Researcher: The target is a UVR domain-containing protein from Prochlorococcus, possibly just one domain of it: MVSKKKMEDSGELILGNIIKLTRSSEKKFKLGNFKGALEDKIKANEILKYKSCDEKIIEKYREELSNLYSSKFDLIFDHKLKIDAIKRNEIVQMLERKSEEKLKNHDYRGAIKALRRAEKYLSN

The starting design is a 66-residue minibinder: QSPIEYAKDKRYMMIFVLYSAVLKQGGDERLLNQLKALADKIDGANSAELEDIQDRLEAIAKIIMQ

The predicted pose of the binder on its target:
């Protein structure tokens, strides 16, 4: 028979893995690895949804889990671009800054449009 | 960085932002699954497919902002 402590520890291990993935995702985003950041965030959410977690354990770690659900706009503004490999013209840089300002204000559609304009300018 | 690599990179970045926003708003599974499906298409996408992904991201962003 599995003790309540053993079951509680197993649930905490699962939540620990979710928190580790969330932190890894944030680090990858800061470094400009957006694909890796997204993959880690999706994996963290899927573990949470498909691996049953005890509600008591979820509540115990509620503060750590809140970062899984947050929009990390401050991470975008702290992002250091891979500029050593890329030279960008001033118009692309302006549109990227405009997108960042729109994301700061939760104008997601405006941010997408600004990046779409930057992309078209590079394709000239 | 080539224009197509730039476009793919920014698609991943925007999907990350939208996925996080959907989670914060309550984790609508339909939107999360759509975002994951779009992300899965990026690596193999040509320019026309990237435009379709962009149009779908704009539609999801509009829903999120309502």
């Amino acid at each position: 028979m599995v003790s309540k402590k053993k079951m509680e520890d197993s649930g905490e291990l699962i939540l620990g893995n979710i928190i580790k993935l969330t932190r890894s995702s944030e680090k990858k985003f800061k470094l400009g690895n957006f694909k890796g950041a997204l993959e880690d965030k999706i994996k963290a959410n899927e573990i949470l949804k498909y691996k049953s977690c005890d509600e008591k354990i979820i509540e115990k770690y509620r503060e750590e889990l809140s970062n899984l659900y947050s929009s990390k706009f401050d991470l975008i503004f702290d992002h250091k671009l891979k500029i050593d490999a890329i030279k960008r013209n001033e118009i692309v840089q302006m549109l990227e800054r405009k997108s960042e300002e729109k994301l700061k204000n939760h104008d997601y559609r405006g941010a997408i449009k600004a990046l779409r304009r930057a992309e078209k300018y590079l394709s000239n | 960085q080539s224009p197509i690599e730039y476009a793919k990179d920014k698609r991943y970045m925007m999907i990350f932002v939208l996925y996080s926003a959907v989670l914060k708003q309550g984790g609508d599974e339909r939107l999360l699954n759509q975002l994951k499906a779009l992300a899965d298409k990026i690596d193999g996408a040509n320019s026309a497919e990237l435009e379709d992904i962009q149009d779908r991201l704009e539609a999801i962003a509009k829903i999120i902002m309502q």

How does it sit?

Modeller: All structures and binding effects here are computed, not measured in a laboratory. The binder's first helix lies along target residues including Phe29, Leu38, Tyr108 and Leu122. Its second helix pairs charges with the target's Lys35, Glu46 and Lys49, and its third covers the target's Tyr108 to Arg116.

Researcher: Take tyrosine 6 to isoleucine with lysine 36 to alanine. Binder Tyr6 hydrogen-bonds to target Glu96 and rests against Leu122, while Lys36 pairs with target Glu46.

Modeller: The calculation disfavors this mutant. Ile6 has no lasting contact and Ala36 only grazes target Ile42. Lost reach and lost polar partners probably both matter.

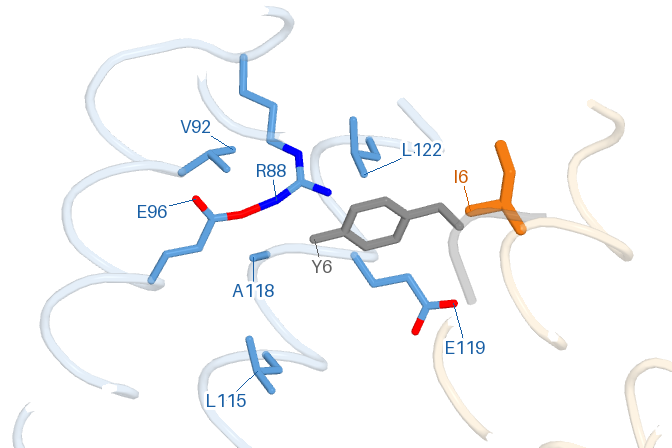
Tyrosine 6 to isoleucine near target Glu96 and Leu122, with the old side chain gray, the new orange and target residues blue. The close-ups each come from a single predicted structure, whose polar contacts are dashed; the description keeps to bonds found in a majority of the models.

Researcher: What about glutamine 1 to histidine, phenylalanine 16 to isoleucine, alanine 21 to aspartate and glycine 27 to lysine? Phe16 meets target Phe29, Ala37, Leu38 and Lys41, and Ala21 meets Tyr108. The others contribute little.

Modeller: It is strongly disfavored. The binder shifts, Ile16 misses target Lys41, and Asp21 leaves Tyr108, whose ring may be a poor neighbor for a carboxylate.

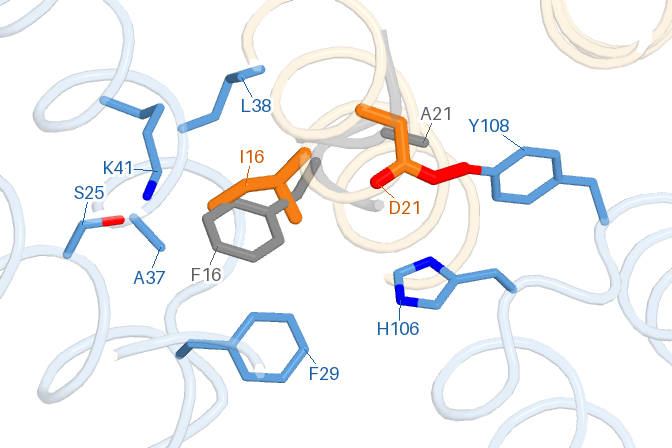
Phenylalanine 16 to isoleucine and alanine 21 to aspartate, with target Phe29, Lys41 and Tyr108.

Researcher: And aspartate 9 to isoleucine with leucine 23 to serine? Asp9 brushes target Phe34, and Leu23 lies against Lys41 and Tyr69.

Modeller: This pair is disfavored. Ile9 settles against target Phe34, but Ser23 holds nothing. Losing leucine's nonpolar surface plausibly outweighs the gain.

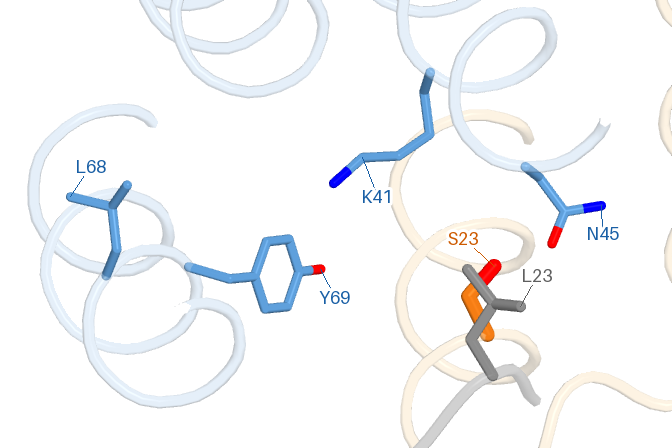
Leucine 23 to serine, with target Lys41 and Tyr69.

Researcher: Consider methionine 14 to serine with glutamate 51 to aspartate. Met14 touches target Leu103, Ala111 and Ile112. Glu51 pairs with Arg116, close to the like-charged Glu119.

Modeller: The calculation favors it, and it becomes the current lead. Ser14 keeps only target Ile112, while Asp51 pairs with Lys120 as well as Arg116. The shorter acid may be better placed, or serine may relieve crowding, but their effects can't be separated.

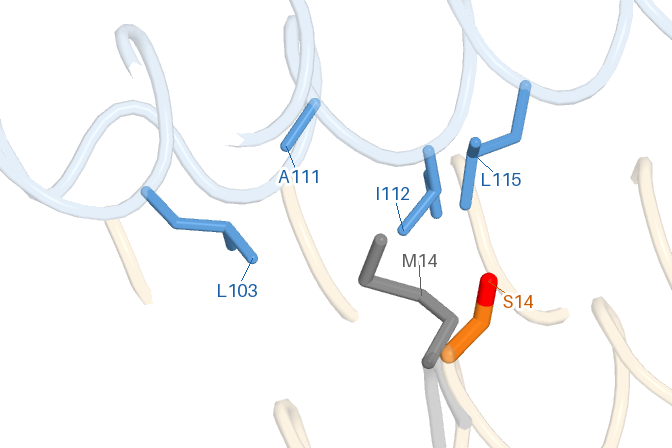
Methionine 14 to serine, with target Leu103, Ala111 and Ile112.

Researcher: On that lead, take methionine 13 to tyrosine, tyrosine 19 to glutamine, lysine 36 to isoleucine and leucine 57 to methionine. Met13 touches target Phe29 and Phe34. Tyr19 covers Leu38, Lys41 and Ile42 and hydrogen-bonds to Asn45. Lys36 pairs with Glu46, and Leu57 skims Ile112.

Modeller: This one is heavily disfavored. Tyr13 extends to target Leu103 and Leu115, but Gln19 retains only Lys41, and Ile36 cannot form a salt bridge. Those losses likely dominate.

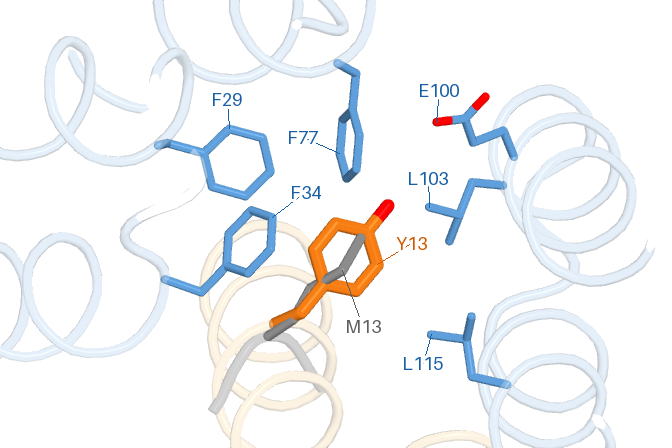
Methionine 13 to tyrosine, with target Phe29, Phe34 and Leu115.

Researcher: How about serine 14 to alanine, lysine 36 to glutamate, glutamine 54 to glutamate and leucine 57 to valine? Ser14 and Leu57 border target Ile112, Gln54 hydrogen-bonds to its backbone, and Lys36 has its Glu46 pairing.

Modeller: The calculation disfavors them. The binder moves, and positions 14, 54 and 57 disengage. Glu36 presumably repels target Glu46, and Glu54 lacks glutamine's hydrogen-bond donor.

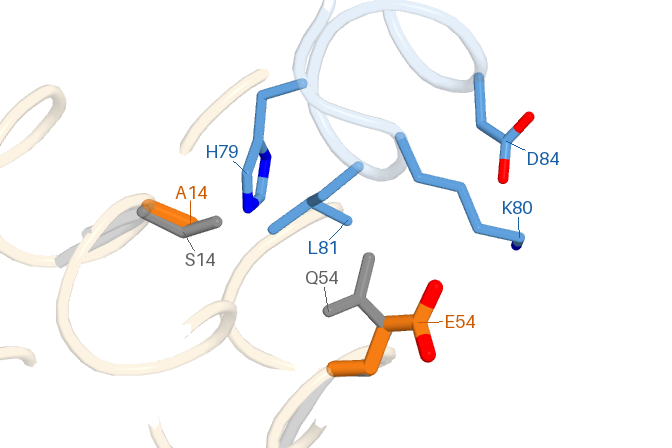
Glutamine 54 to glutamate and serine 14 to alanine, old binder overlaid, with target His79, Lys80 and Leu81.

Researcher: Now tyrosine 6 to phenylalanine, serine 20 to lysine, lysine 36 to phenylalanine and glutamate 58 to aspartate. These residues bond to target Glu96, Lys41, Glu46 and Arg116, respectively.

Modeller: The mutant is strongly disfavored. No reliable binding arrangement emerges, so contacts can't explain it. Removing polar partners while putting a lysine beside target Lys41 is a possible cause.

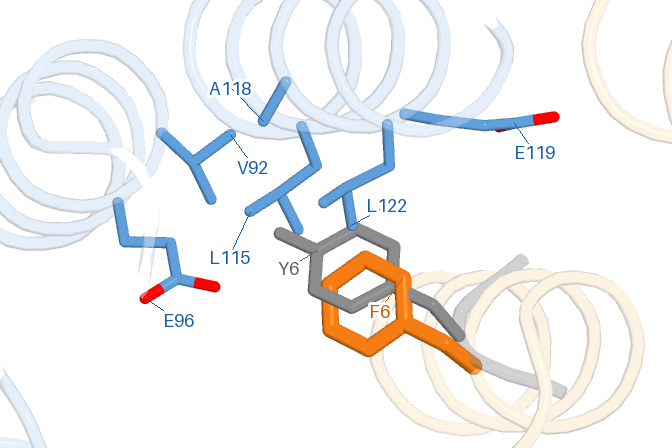
Tyrosine 6 to phenylalanine, overlaid on the earlier pose, with target Glu96 and Leu122.

Researcher: What of proline 3 to leucine, tyrosine 6 to glutamate, aspartate 9 to glutamate and leucine 23 to alanine? Pro3 and Tyr6 share target Leu122, Asp9 brushes Phe34, and Leu23 touches Lys41, Asn45, Leu68 and Tyr69.

Modeller: That combination is disfavored. The pose changes, Leu3 and Glu6 detach, and Ala23 just grazes target Asn45. An acid probably suits the space between target Glu96 and Glu119 poorly.

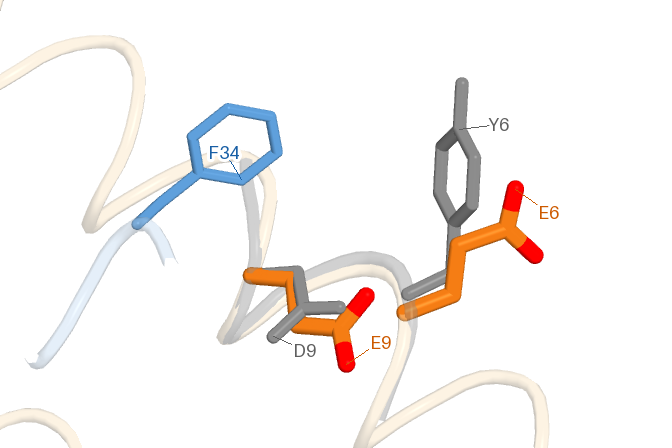
Tyrosine 6 to glutamate and aspartate 9 to glutamate, old binder overlaid, with target Phe34.

Researcher: Take arginine 11 to glutamate, phenylalanine 16 to tyrosine, leucine 18 to glutamine and aspartate 43 to serine. Arg11 pairs with target Glu119 and Asp43 with Lys35. Phe16 sits by Phe29, and Leu18 by Tyr108.

Modeller: The calculation disfavors this set. In a shifted pose, Tyr16 keeps its neighbors while the other replacements lose theirs. The broken salt bridges and lost Tyr108 contact seem likelier causes than the added hydroxyl.

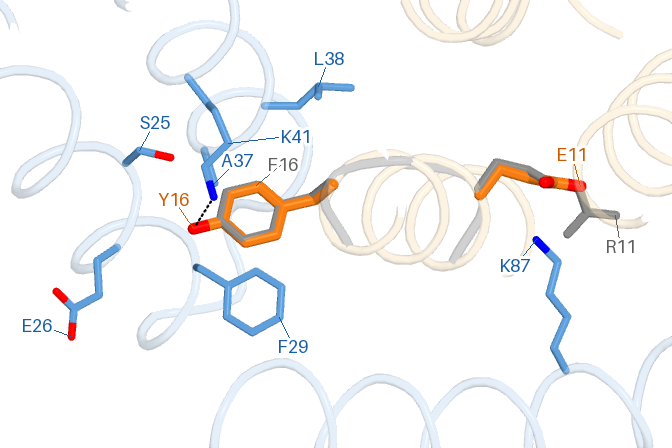
Phenylalanine 16 to tyrosine and arginine 11 to glutamate, old binder overlaid, with target Phe29, Leu38 and Lys41.

Researcher: And proline 3 to alanine, aspartate 9 to asparagine, glutamine 54 to phenylalanine and lysine 62 to tyrosine? Pro3 touches target Leu122, and Gln54 contacts Arg116 and the Ile112 backbone. Asp9 and Lys62 skim Phe34 and Arg109.

Modeller: These are favored, and all carry forward into the current lead. Ala3 loosens, but Asn9 meets target Phe34, Phe54 covers Ile112, Leu115 and Arg116, and Tyr62 lies against Arg109. Binder Glu58 also pairs with Arg109. Rings suit both nonpolar surfaces and arginine's flat charged group, which may explain the gain, though no replacement is isolated.

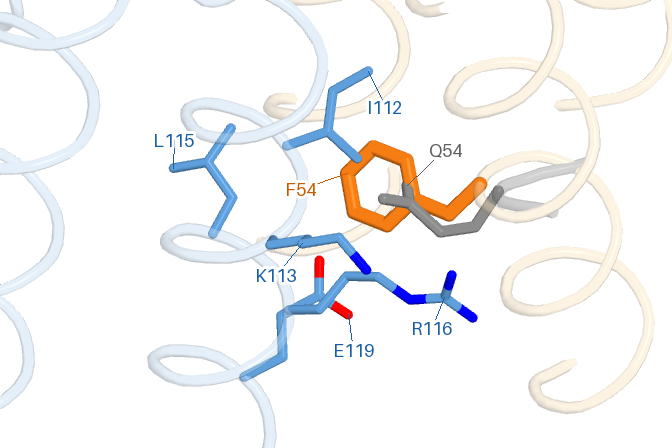
Glutamine 54 to phenylalanine, with target Ile112, Leu115 and Arg116.

Researcher: From there, consider valine 17 to phenylalanine with aspartate 51 to glutamate. Val17 sits among target Phe73, Leu103 and Tyr108, and Asp51 binds Arg116.

Modeller: The pair is disfavored. Both keep their partners, but Glu51 approaches target Glu119, and binder Phe54 and Met65 lose Leu115 and Tyr108. Repulsion or crowding by the ring could be responsible.

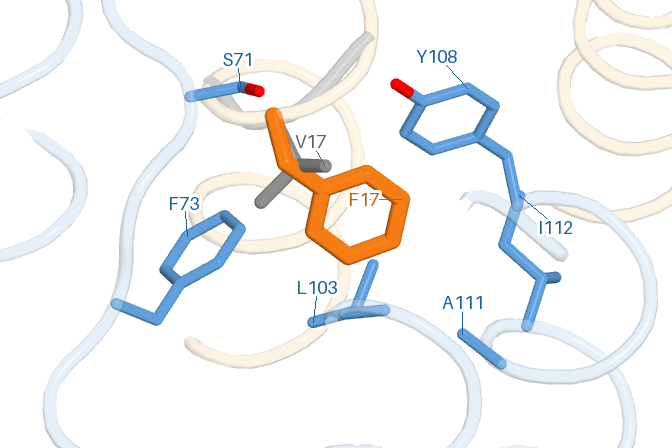
Valine 17 to phenylalanine, with target Phe73, Leu103 and Tyr108.

Researcher: What about tyrosine 12 to phenylalanine, leucine 23 to phenylalanine, lysine 24 to arginine and methionine 65 to leucine? Tyr12 touches target Phe34 and Lys35, Leu23 and Lys24 border Tyr69, and Met65 spans Asp107 to Arg109.

Modeller: They are disfavored by a wide margin. The binder shifts. Arg24 meets target Tyr69, but Phe23 trades it and Lys41 for Leu48, and Leu65 only skims Tyr108. The shapes of leucine 23 and methionine 65 may fit better.

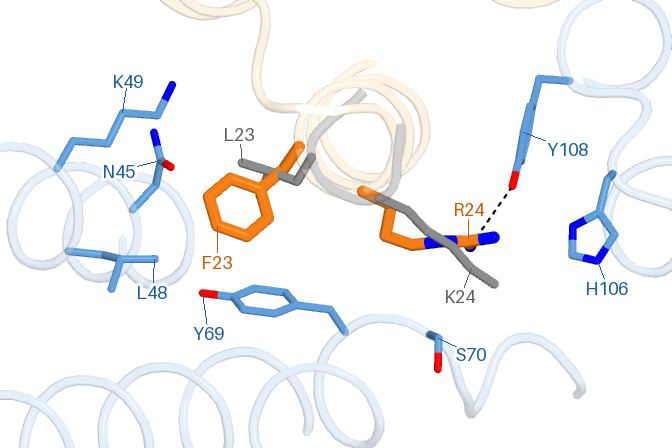
Leucine 23 to phenylalanine and lysine 24 to arginine, with target Asn45, Leu48 and Tyr69.

Researcher: Then valine 17 to asparagine with leucine 23 to methionine? Val17 has its nonpolar pocket, and Leu23 touches target Lys41, Asn45 and Tyr69.

Modeller: The calculation strongly disfavors it. Asn17 retains only target Leu103, and Met23 only Asn45. A polar amide probably sits badly in that pocket.

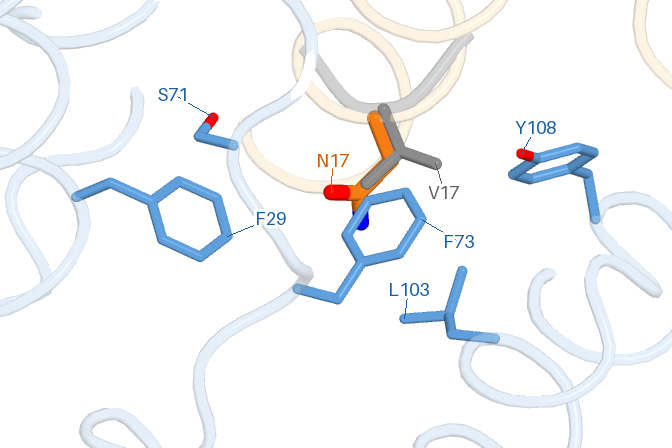
Valine 17 to asparagine, with target Phe73, Leu103 and Tyr108.

Researcher: Take glutamate 5 to glutamine with tyrosine 19 to phenylalanine. Glu5 has no regular partner, and Tyr19 hydrogen-bonds to target Asn45.

Modeller: This mutant is disfavored. Phe19 keeps the same neighbors without the hydrogen bond, and binder Leu23 loses target Tyr69. Since Gln5 also stays clear of the target, the missing hydroxyl is the likelier cause.

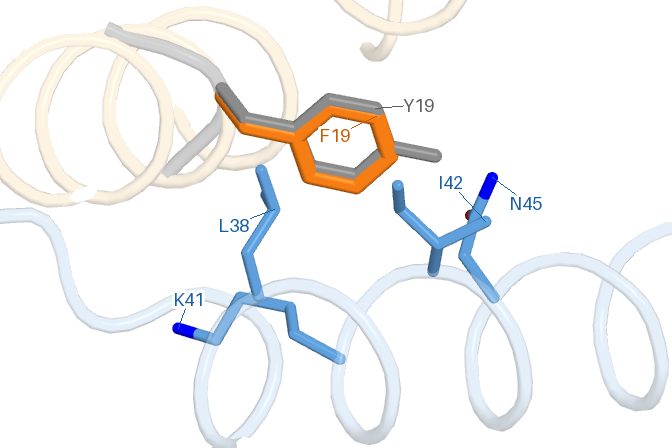
Tyrosine 19 to phenylalanine, with target Leu38, Ile42 and Asn45.

Researcher: How about alanine 61 to leucine with methionine 65 to valine? Both old residues rest against target Tyr108 and Arg109.

Modeller: That is heavily disfavored. The binder shifts, Leu61 ends up at target Ile83, and Val65 disengages. Leucine may be too bulky here, and valine too short.

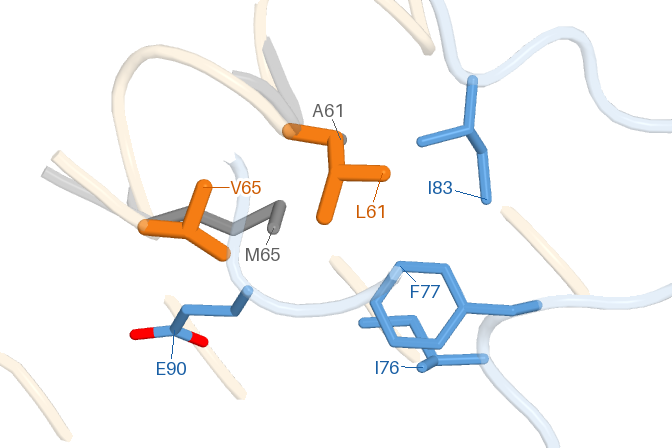
Alanine 61 to leucine and methionine 65 to valine, old binder overlaid, with target Phe77 and Ile83.

Researcher: And lysine 10 to glutamine with alanine 61 to valine? Lys10 pairs with target Glu96 and touches Leu115, while Ala61 adjoins Tyr108.

Modeller: The calculation strongly disfavors this pair. The binder docks differently, with Gln10 at target His79 and Ile83. This again suggests little room at position 61, though the lost charge may contribute.

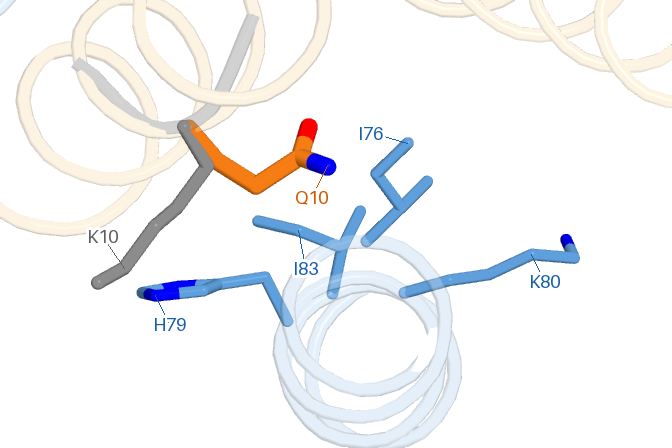
Lysine 10 to glutamine, old binder overlaid, with target His79 and Ile83.

Researcher: Consider serine 2 to leucine, leucine 23 to tyrosine, glycine 27 to tyrosine and leucine 57 to tyrosine. Ser2 is free, Leu23 reaches target Tyr69, and Gly27 and Leu57 brush Lys49 and Ile112.

Modeller: It is disfavored by a large margin. Tyr57 hydrogen-bonds to target Glu119, but Tyr23 keeps only Asn45, and binder Tyr6 loses Glu96. The added bulk probably pushes the binder out of position.

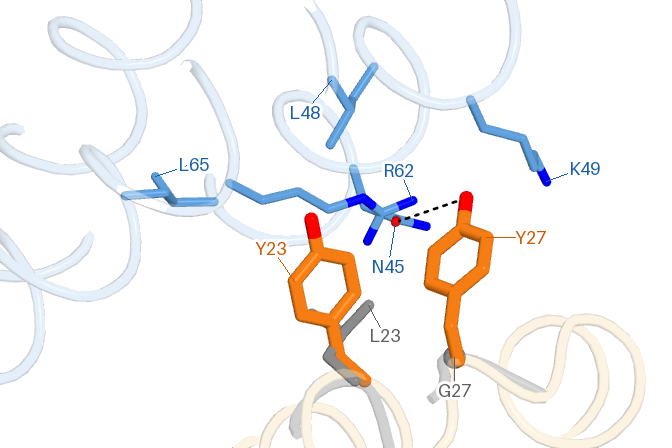
Leucine 23 to tyrosine and glycine 27 to tyrosine, with target Asn45, Leu48 and Lys49.

Researcher: What of tyrosine 6 to threonine with alanine 7 to threonine? Tyr6 touches target Glu96, Glu119 and Leu122, and Ala7 grazes Glu119.

Modeller: These are strongly disfavored. The pose moves, neither threonine engages, and binder Arg11 loses target Glu119. Threonine lacks tyrosine's reach and may weaken the helix.

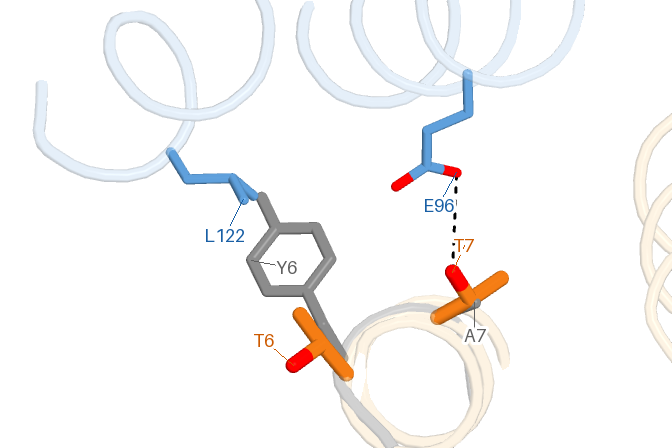
Tyrosine 6 to threonine and alanine 7 to threonine, with target Glu96 and Leu122.

Researcher: And leucine 23 to arginine with isoleucine 64 to leucine? Leu23 lies against target Lys41, Asn45 and Tyr69, and Ile64 against Tyr108.

Modeller: The calculation heavily disfavors them. Arg23 hydrogen-bonds to target Asn45 but leaves Lys41 and Tyr69, while binder Leu64 and Met65 lose Tyr108. The new bond apparently cannot repay the lost packing.

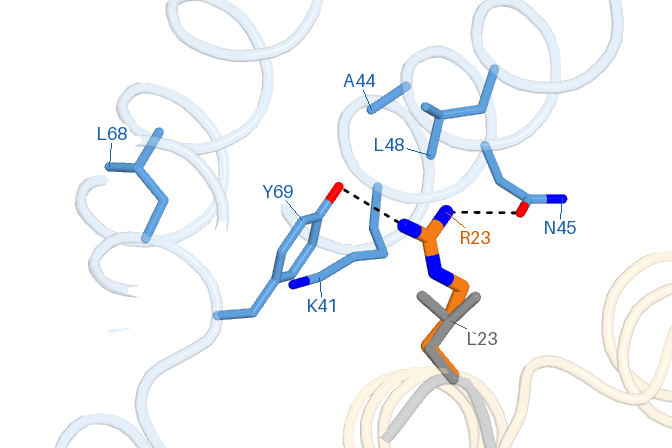
Leucine 23 to arginine, with target Lys41, Asn45 and Tyr69.

Researcher: Which design comes out best?

Modeller: The current lead, carrying Ala3, Asn9, Ser14, Asp51, Phe54 and Tyr62. It is strongly favored over the start, with a confidently predicted interface: QSAIEYAKNKRYMSIFVLYSAVLKQGGDERLLNQLKALADKIDGANSAELDDIFDRLEAIAYIIMQ

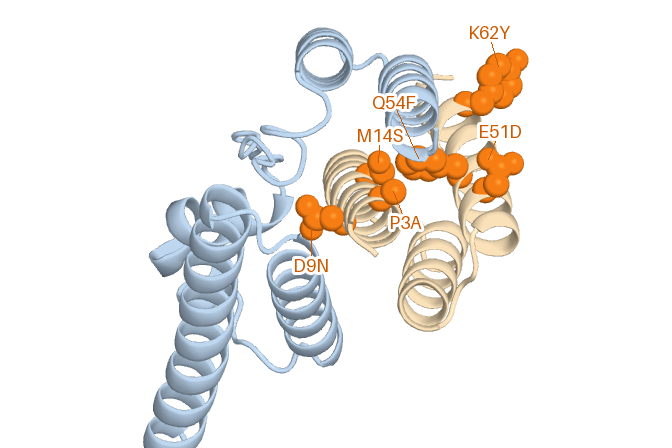
The final complex, target pale blue and binder pale orange, with changed side chains as orange spheres.

Researcher: So what does this target want?

Modeller: The replacements come in groups, so single-position preferences are inferences. The predictions favor a nonpolar binder core, with Phe16 by target Phe29 and Leu38, a compact Val17 by Leu103, and Leu23 by Tyr69. Around target Tyr108, they favor small alanines at binder positions 21 and 61, with Leu18, Ile64 and Met65. Tyrosines at 6 and 19 supply both packing and hydrogen bonds, and rings at 54 and 62 suit the target's Arg116 and Arg109.

They also favor matched charges: binder Lys10, Arg11 and Lys36 against target Glu96, Glu119 and Glu46, and binder Asp43, Asp51 and Glu58 against target Lys35, Arg116 and Arg109. They weigh against reversing those charges, removing the tyrosine hydroxyls, enlarging position 61, making position 17 polar or bulky, and replacing Leu23.